User: The target is the NADP-dependent oxidoreductase yncB from Gammaproteobacteria.

Target sequence: MPGFTAYMGLLDIGQPKEGETLVVAAATGPVGATVGQIGKLKGCRVVGVAGGAEKCRHAIEVLGFDVCLDHHADDFAEQLVKACPKGIDIYYENVGGKVFDAVLPLLNTSARIPVCGLVSSYNATELPPGPDRLPLLMATVLKKRIRLQGFIIAQDYGHRIHEFRRRWGNG

Starting nanobody, numbered sequentially along the chain: EVQLVESGGGLVQPGGSLTLSCAASGFTVSSNFMAWYRQAPGKKRELVAFIVPEGFLDYMDSVKGRFTISRDNAKNSVYLQMNSLRAEDTAVYYCAAINRRKGGISWGQGTLVTVSS

The two are predicted to dock like this:
Amino acid sequence: MPGFTAYMGLLDIGQPKEGETLVVAAATGPVGATVGQIGKLKGCRVVGVAGGAEKCRHAIEVLGFDVCLDHHADDFAEQLVKACPKGIDIYYENVGGKVFDAVLPLLNTSARIPVCGLVSSYNATELPPGPDRLPLLMATVLKKRIRLQGFIIAQDYGHRIHEFRRRWGNG
Amino acid sequence: EVQLVESGGGLVQPGGSLTLSCAASGFTVSSNFMAWYRQAPGKKRELVAFIVPEGFLDYMDSVKGRFTISRDNAKNSVYLQMNSLRAEDTAVYYCAAINRRKGGISWGQGTLVTVSS
């Protein structure tokens, strides 16, 4: 499931191109790890975000990310600016990422933000707590012509998982 | 330690077929991201196809429906079946993997495919 989720969100929505910068929230989770590795195969600079030094070391040394930043750091926003000298072309959002405020000002024109939804999140009946970021987000989307697209694997791509397994075949 | 060795390249007429092989050592292909790239003379190296550990795969648009990536875990090998070859498919083809011990992408030495009438 994580590989299929990463494939659909990154390739169909993110559309990574060689030389672009990809930022991956939850870099050491099952989805984030796959997303980052596909980004590397596509020729992206891959910047991960994780909680703690050990997870960041894992993203770099095991998963092959170019940089991985600890979102607990007091200067995280400054670190992200330095890690993304050409700005951000793709931000892979795994729901609940609190780094979004640091990402928004770094988004390049025509950047893409795949938003991966889980079935449990889809069924939520209340808004998550936190500051209202909607006005800034909408202004950024307009000014930069951002593609922001959510997807829910079970509803949008679930019928294709057997097709992908059959088509992509034997190991 | 990590080694990728491509074979199967050659001269073929347009419309013909070739199968490229990549034998891997020093790591297990089924647990890693495996890919084929190609580089035509004077062009940048470009991703042709890849397969992930879970078995999902993708292709560049110009080869979809003509090329098939596959792997054989028992032989620790990856293949690229190329059908309906065109002159623009002429390139050196490289096998690649994400190298978990050294980071980055590990490359083979390449195998030349020439499609010529």

Model: Every structure and every effect on binding here is a computational prediction, not a measurement.

User: The first mutant pairs Phe50Trp and Phe56Tyr in the binder's CDR2. Phe50 rests on target Ile38 and Leu41, and Phe56 on target Phe164 and Trp168. Is binding up, down or flat?

Model: Down sharply, by prediction. No reliable bound arrangement emerges. The extra bulk or polarity may fit these hydrophobic contacts poorly, but neither mutation can be singled out.

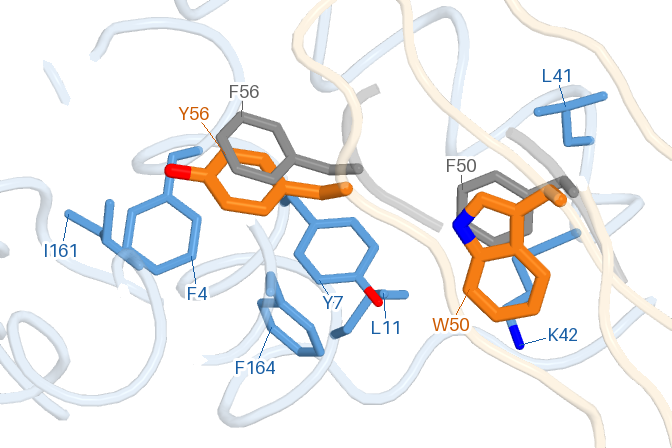
Phe50Trp and Phe56Tyr, with old side chains gray, new ones orange, and target residues including Tyr7, Leu41 and Phe164 blue. The close-ups each come from a single predicted structure, whose polar contacts are dashed; a bond that most other predictions lack is treated as absent in the text.

User: Asp58 in CDR2 touches target Leu11. Would the nanobody bind better or worse after Asp58Trp?

Model: Better, as modelled, and this becomes the baseline. The binder shifts, and its Trp58 meets target Tyr7, Leu11 and Lys42. In this setting, a broad ring may cover their nonpolar parts better than a short carboxylate does.

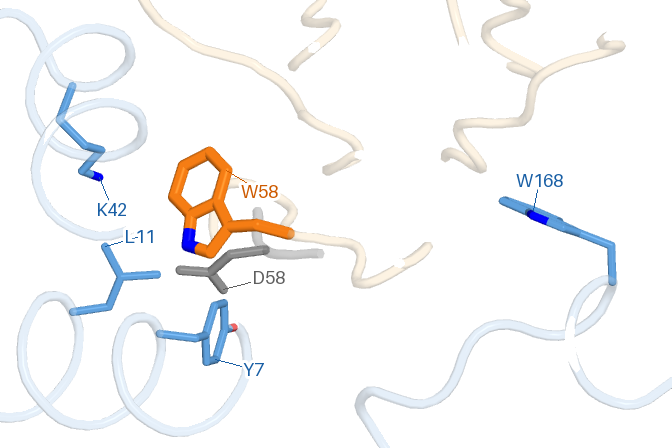
Asp58Trp with target Tyr7, Leu11, Lys42 and Trp168.

User: Arg100 in CDR3 lies against target Val62. In what direction, if any, would Arg100Pro move binding?

Model: Downward, in the prediction. The binder repositions, and the proline only grazes target Val62. It probably lacks arginine's reach and may also constrain the loop.

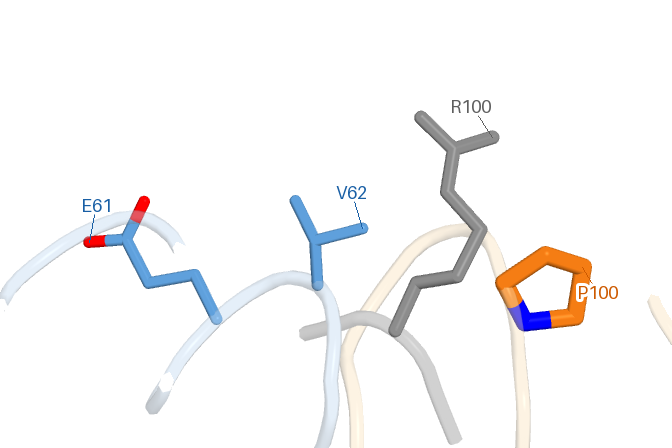
Arg100Pro beside target Glu61 and Val62.

User: Arg100Tyr changes that same contact, alongside Ile51Phe at a CDR2 position with no consistent target contact. True or false: this mutant binds less tightly than the baseline.

Model: True, predicted binding is far weaker. The complex is too uncertain to show whether the ring at 100 fits badly or the one at 51 disturbs the nanobody itself.

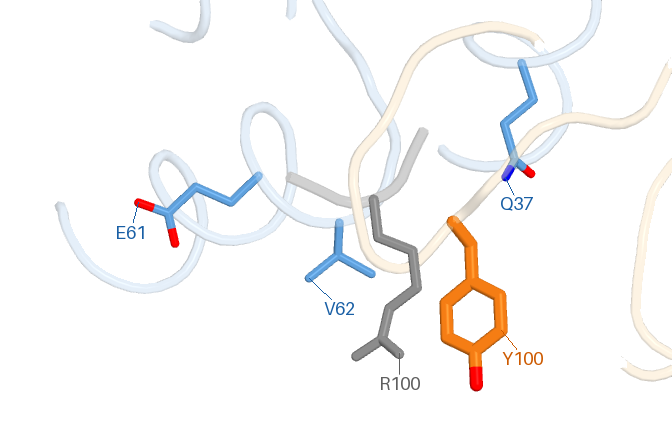
Arg100Tyr with target Gln37, Glu61 and Val62.

User: Phe33 in CDR1 sits against Thr34, Gln37, Ile38 and Leu41 on a target helix. Up, down or flat after Phe33Tyr?

Model: Far down, as computed, with no dependable placement of the binder. The only addition is a hydroxyl, which suggests that this spot lacks room for it or penalizes burying a polar group.

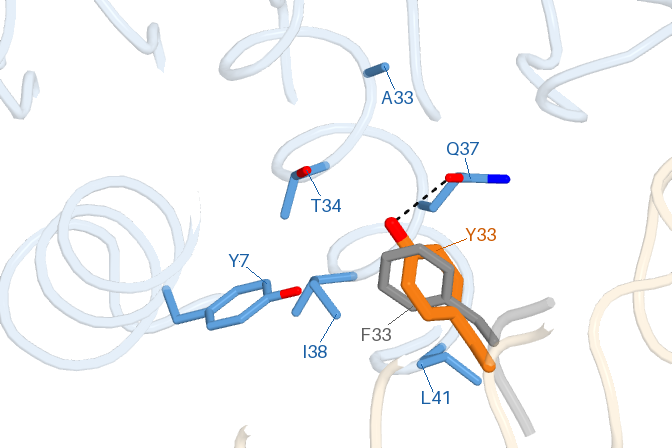
Phe33Tyr among target Thr34, Gln37, Ile38 and Leu41.

User: Glu54 in CDR2 hydrogen-bonds to the backbone of target Gly3, while Asn99 in CDR3 has no stable partner on the target. Better or worse after Glu54Asp with Asn99Tyr?

Model: Much better, by prediction, and both enter the baseline. Asp54 hydrogen-bonds to target Tyr7 and lies against it and Trp168, while Tyr99 makes no lasting contact. Binder Val52 gains target Tyr7, binder Phe56 trades target Phe4 for Leu11, and binder Trp58 leaves Tyr7. The rearranged CDR2 contacts may explain the gain, but Tyr99 could act indirectly, so neither mutation earns sole credit.

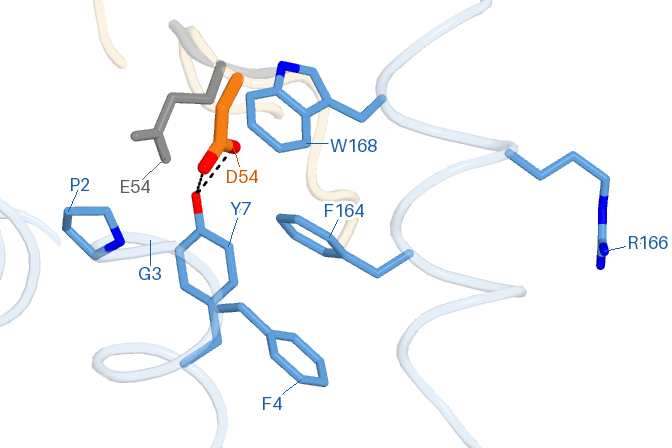
Glu54Asp with target Gly3, Phe4, Tyr7 and Trp168.

User: Binder Phe50 covers target Ile38 and Leu41, and the backbone of Gly103 in CDR3 hydrogen-bonds to target Lys40. Which way, if any, would Phe50Arg with Gly103Leu move binding?

Model: Steeply downward, as modelled, leaving no credible complex. Arginine would put charge on a hydrophobic patch, and leucine may resist a backbone shape that glycine allows. Either could be responsible.

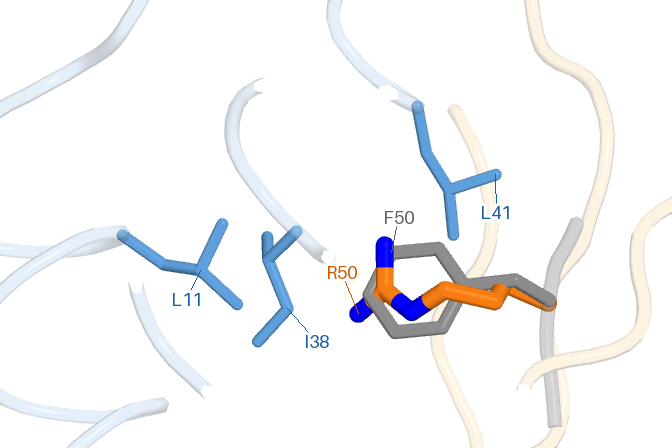
Phe50Arg overlaid on the earlier design's pose, with target Leu11, Ile38 and Leu41.

User: Binder Phe33 now contacts target Thr34, Gln37 and Leu41, and Gly55 in CDR2 just brushes target Arg167 and Trp168. True or false: Phe33His with Gly55Asn weakens binding.

Model: True, it is expected to be much weaker, and the binder's position becomes uncertain. Histidine's polarity may be unwelcome, as tyrosine's seems to be, though losing the flexible glycine could also matter.

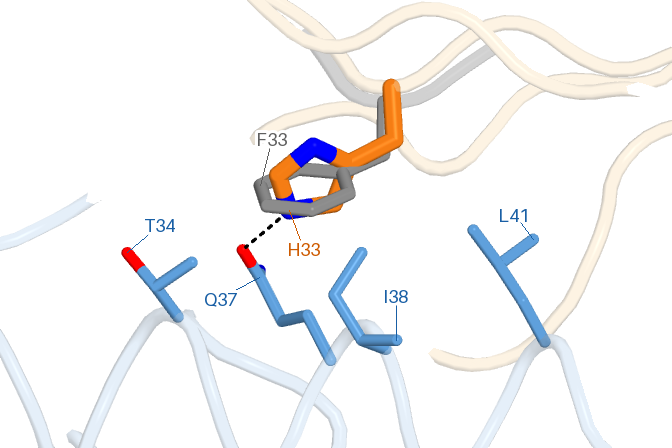
Phe33His with target Thr34, Gln37, Ile38 and Leu41.

User: In CDR2, Phe50 meets target Ile38 and Leu41, and Val52 meets target Tyr7. Up, down or flat after Phe50Met with Val52Glu?

Model: Down heavily, in the prediction, without a trustworthy structure to inspect. Methionine gives up the flat ring and glutamate brings charge to a nonpolar contact, so both are plausible causes.

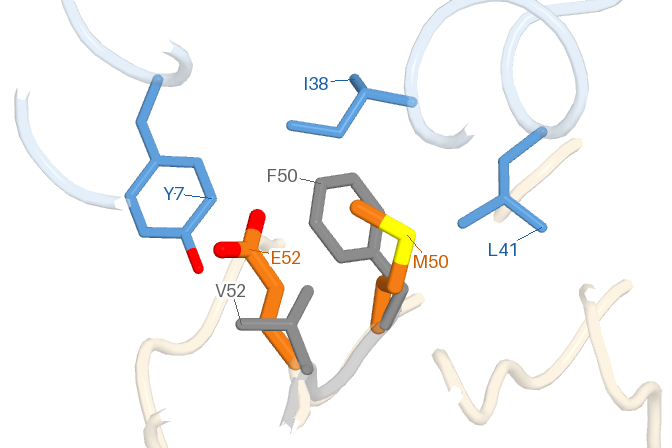
Phe50Met and Val52Glu superimposed on the earlier design's pose, with target Tyr7, Ile38 and Leu41.

User: Binder Trp58 now touches target Leu11 and Lys42. Would the nanobody bind better or worse after the reverse mutation, Trp58Asp?

Model: Neither, predicted binding is similar, and the baseline keeps Trp58. Asp58 scarcely reaches target Leu11, binder Phe33 gains target Ile38, and binder Asp54 loses target Trp168. Tryptophan's earlier advantage apparently depends on context, fading with Asp54 and Tyr99 present.

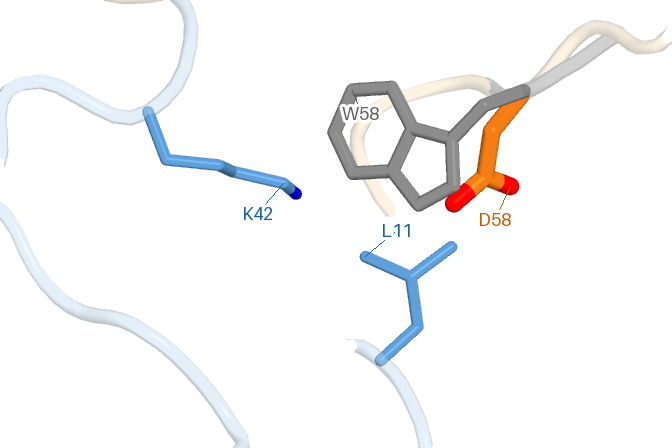
Trp58Asp beside target Leu11 and Lys42.

User: Binder Val52 leans on target Tyr7. In what direction, if any, would Val52Trp alone move binding?

Model: Far downward, as computed, and no convincing bound state remains. Tryptophan is also hydrophobic but much larger, so crowding is the likely problem.

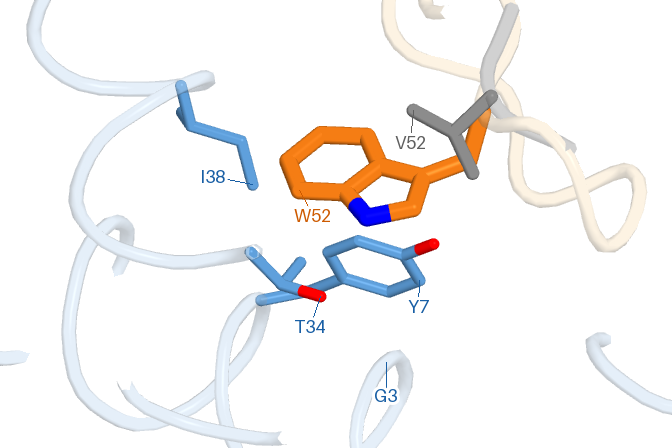
Val52Trp placed on the earlier design's pose, with target Gly3, Tyr7, Thr34 and Ile38.

User: Binder Phe33 contacts target Thr34, Gln37 and Leu41, while binder Asp54 hydrogen-bonds to target Tyr7 and touches it and Trp168. True or false: the Phe33Leu, Asp54Glu mutant binds less tightly than the baseline.

Model: False, it is predicted to bind more tightly and becomes the baseline. Leu33 fits against target Gln37, Ile38 and Leu41, and Glu54 keeps the bond to target Tyr7. Binder Ala35 gains target Leu41, binder Val52 gains target Thr34, and binder Phe56 exchanges target Phe164 for Phe4. A smaller hydrophobic residue at 33 may let the helix settle closer, though the two mutations' effects cannot be separated.

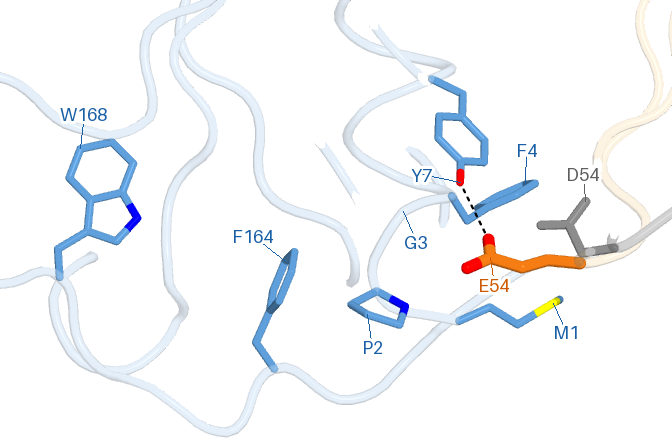
Asp54Glu with target Gly3, Phe4, Tyr7 and Trp168.

User: Binder Leu33 sits on target Gln37, Ile38 and Leu41. Binder Arg100 rests on target Val62, and their backbones share a hydrogen bond. Up, down or flat after Leu33Gln with Arg100Phe?

Model: Down a long way, by prediction, with no well-defined complex. A polar residue at 33 and a ring at 100 both echo earlier losses, so either may contribute.

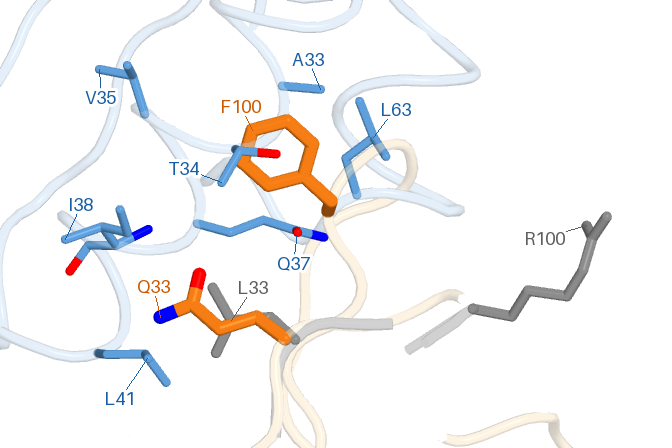
Leu33Gln and Arg100Phe overlaid on the earlier design's pose, with target Gln37, Ile38, Leu41 and Leu63.

User: Binder Phe56 now nestles among the target's helical Phe4, Tyr7, Met8 and Leu11. Better or worse after Phe56Arg?

Model: Much worse, as modelled. Arg56 lies against target Phe164 instead. Binder Glu54 loses its hydrogen bond to target Tyr7, and binder Val52 and Arg100 lose their packing against target Thr34 and Val62, respectively. A charged side chain seems unsuited to this hydrophobic cluster, and vacating it may loosen the wider interface.

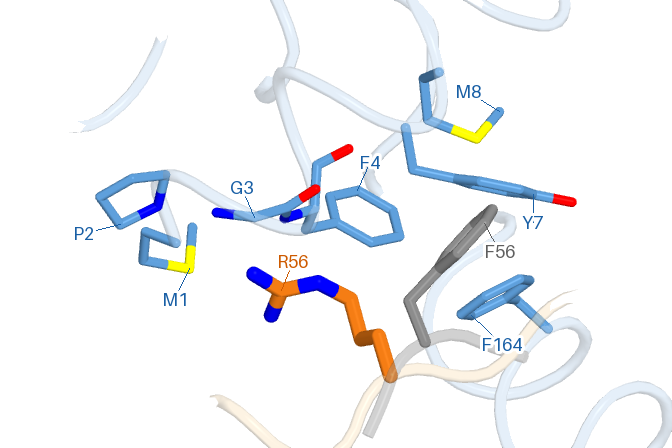
Phe56Arg with target Phe4, Tyr7, Met8 and Phe164.

User: Phe56Lys replaces the same ring, while Trp58Met changes the binder's contact with target Leu11 and Lys42. True or false: together they weaken binding.

Model: True, computed binding is far weaker, and no contacts can be assigned with confidence. Charge at 56 could be enough, judging from arginine, so methionine's effect remains unknown.

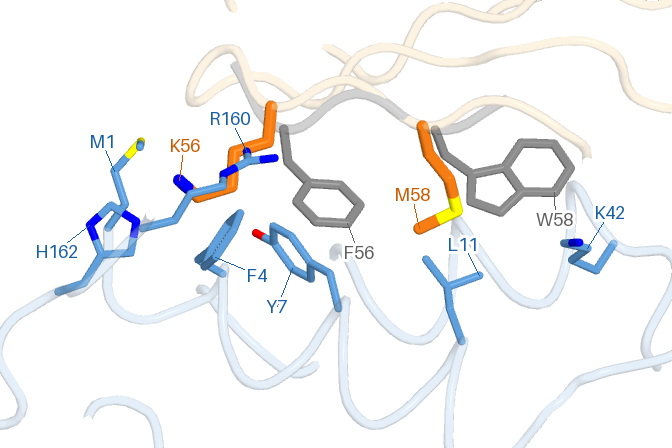
Phe56Lys and Trp58Met superimposed on the earlier design's pose, with target Phe4, Tyr7, Leu11 and Lys42.

User: Phe56Gln swaps that ring for an uncharged amide, and Ile98Leu alters a CDR3 residue touching target Gln37 and Leu41. Up, down or flat?

Model: Sharply down, in the prediction. Gln56 meets target Tyr7 and Phe164, while Leu98 keeps target Gln37 but trades Leu41 for Lys40. The hydrogen bonds to target Tyr7 and Val62 disappear, as does binder Val52's contact with target Thr34. Poorer hydrophobic coverage at either mutated position could explain it.

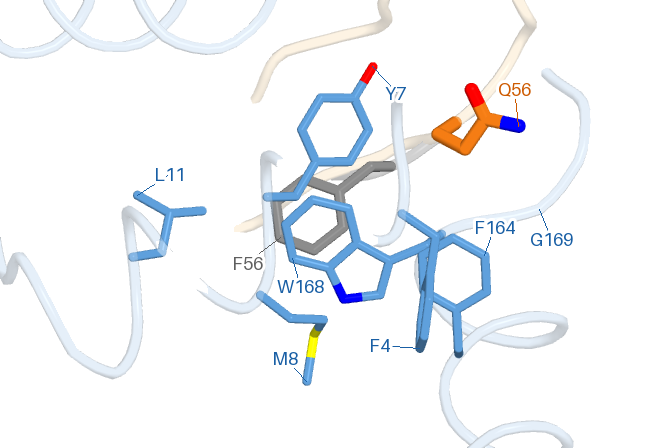
Phe56Gln with target Phe4, Tyr7, Met8, Leu11 and Phe164.

User: Suppose Phe56Gln, again removing the ring from that cluster, comes with Tyr99Ala. Binder Tyr99 only skims target Val62. Better or worse than the baseline?

Model: Worse, by prediction, though not drastically. Gln56 contacts target Gly3, Phe4 and Phe164, and Ala99 has no persistent partner. Binder Val52 leaves target Tyr7 and Thr34, and binder Glu54 loses its hydrogen bond. Binder Trp58 and Ile98 pick up target Tyr7 and Lys40, respectively, perhaps cushioning the loss. The missing ring is a likely cause, but it is not isolated here.

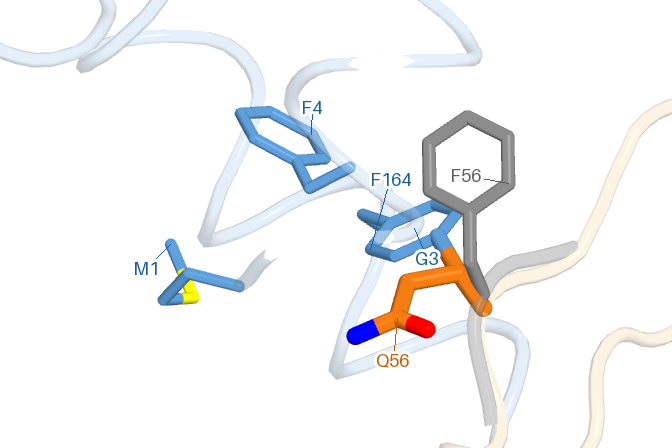
Phe56Gln with the old binder laid onto the new pose, near target Met1, Gly3, Phe4 and Phe164.

User: Which design comes out best overall, and what does this target want from a binder?

Model: The best carries Phe33Leu, Asp58Trp and Asn99Tyr, with position 54 back at glutamate, and is predicted to bind far better than the starting nanobody.

Its sequence: EVQLVESGGGLVQPGGSLTLSCAASGFTVSSNLMAWYRQAPGKKRELVAFIVPEGFLWYMDSVKGRFTISRDNAKNSVYLQMNSLRAEDTAVYYCAAIYRRKGGISWGQGTLVTVSS

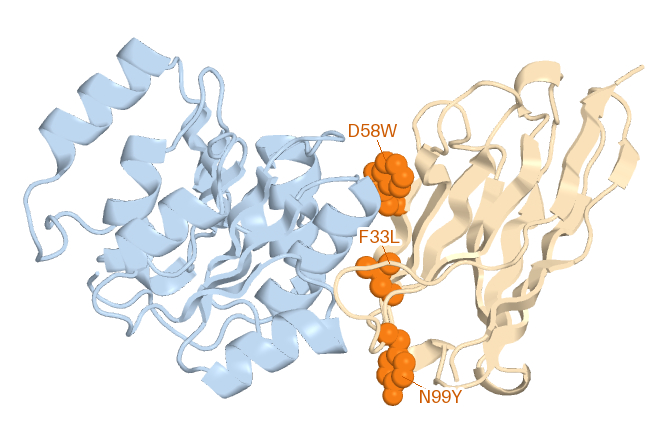
The whole final complex, with the target pale blue, the binder pale orange, and side chains that differ from the start as orange spheres.

The predictions favor hydrophobic coverage of two helical patches. On one, target Leu41 is surrounded by binder Leu33, Ala35, Tyr37, Leu47, Phe50, Ile98 and Ile105, with Leu33 and Phe50 also covering target Ile38. On the other, binder Phe56 fits among target Phe4, Tyr7, Met8 and Leu11. Binder Val52 and Trp58 bridge the two. Hydrogen bonds join binder Glu54 to target Tyr7, binder Tyr37 to the backbone of target Leu41, the backbone of binder Gly103 to target Lys40, and the backbones of binder Arg100 and target Val62.

On the binder, the favored choices are a nonpolar residue at 33, a compact one at 52, phenylalanine at 56 and arginine at 100. Keeping Phe50, Ile98 and Gly103 also looks prudent, although they change only in paired mutations. Either acidic residue can supply the hydrogen bond at 54, tryptophan's benefit at 58 depends on context, and the contacts establish no role for Tyr99. The predictions argue against polar groups at 33 or 56, especially positive charge at 56, and against bulk at 52 or proline at 100.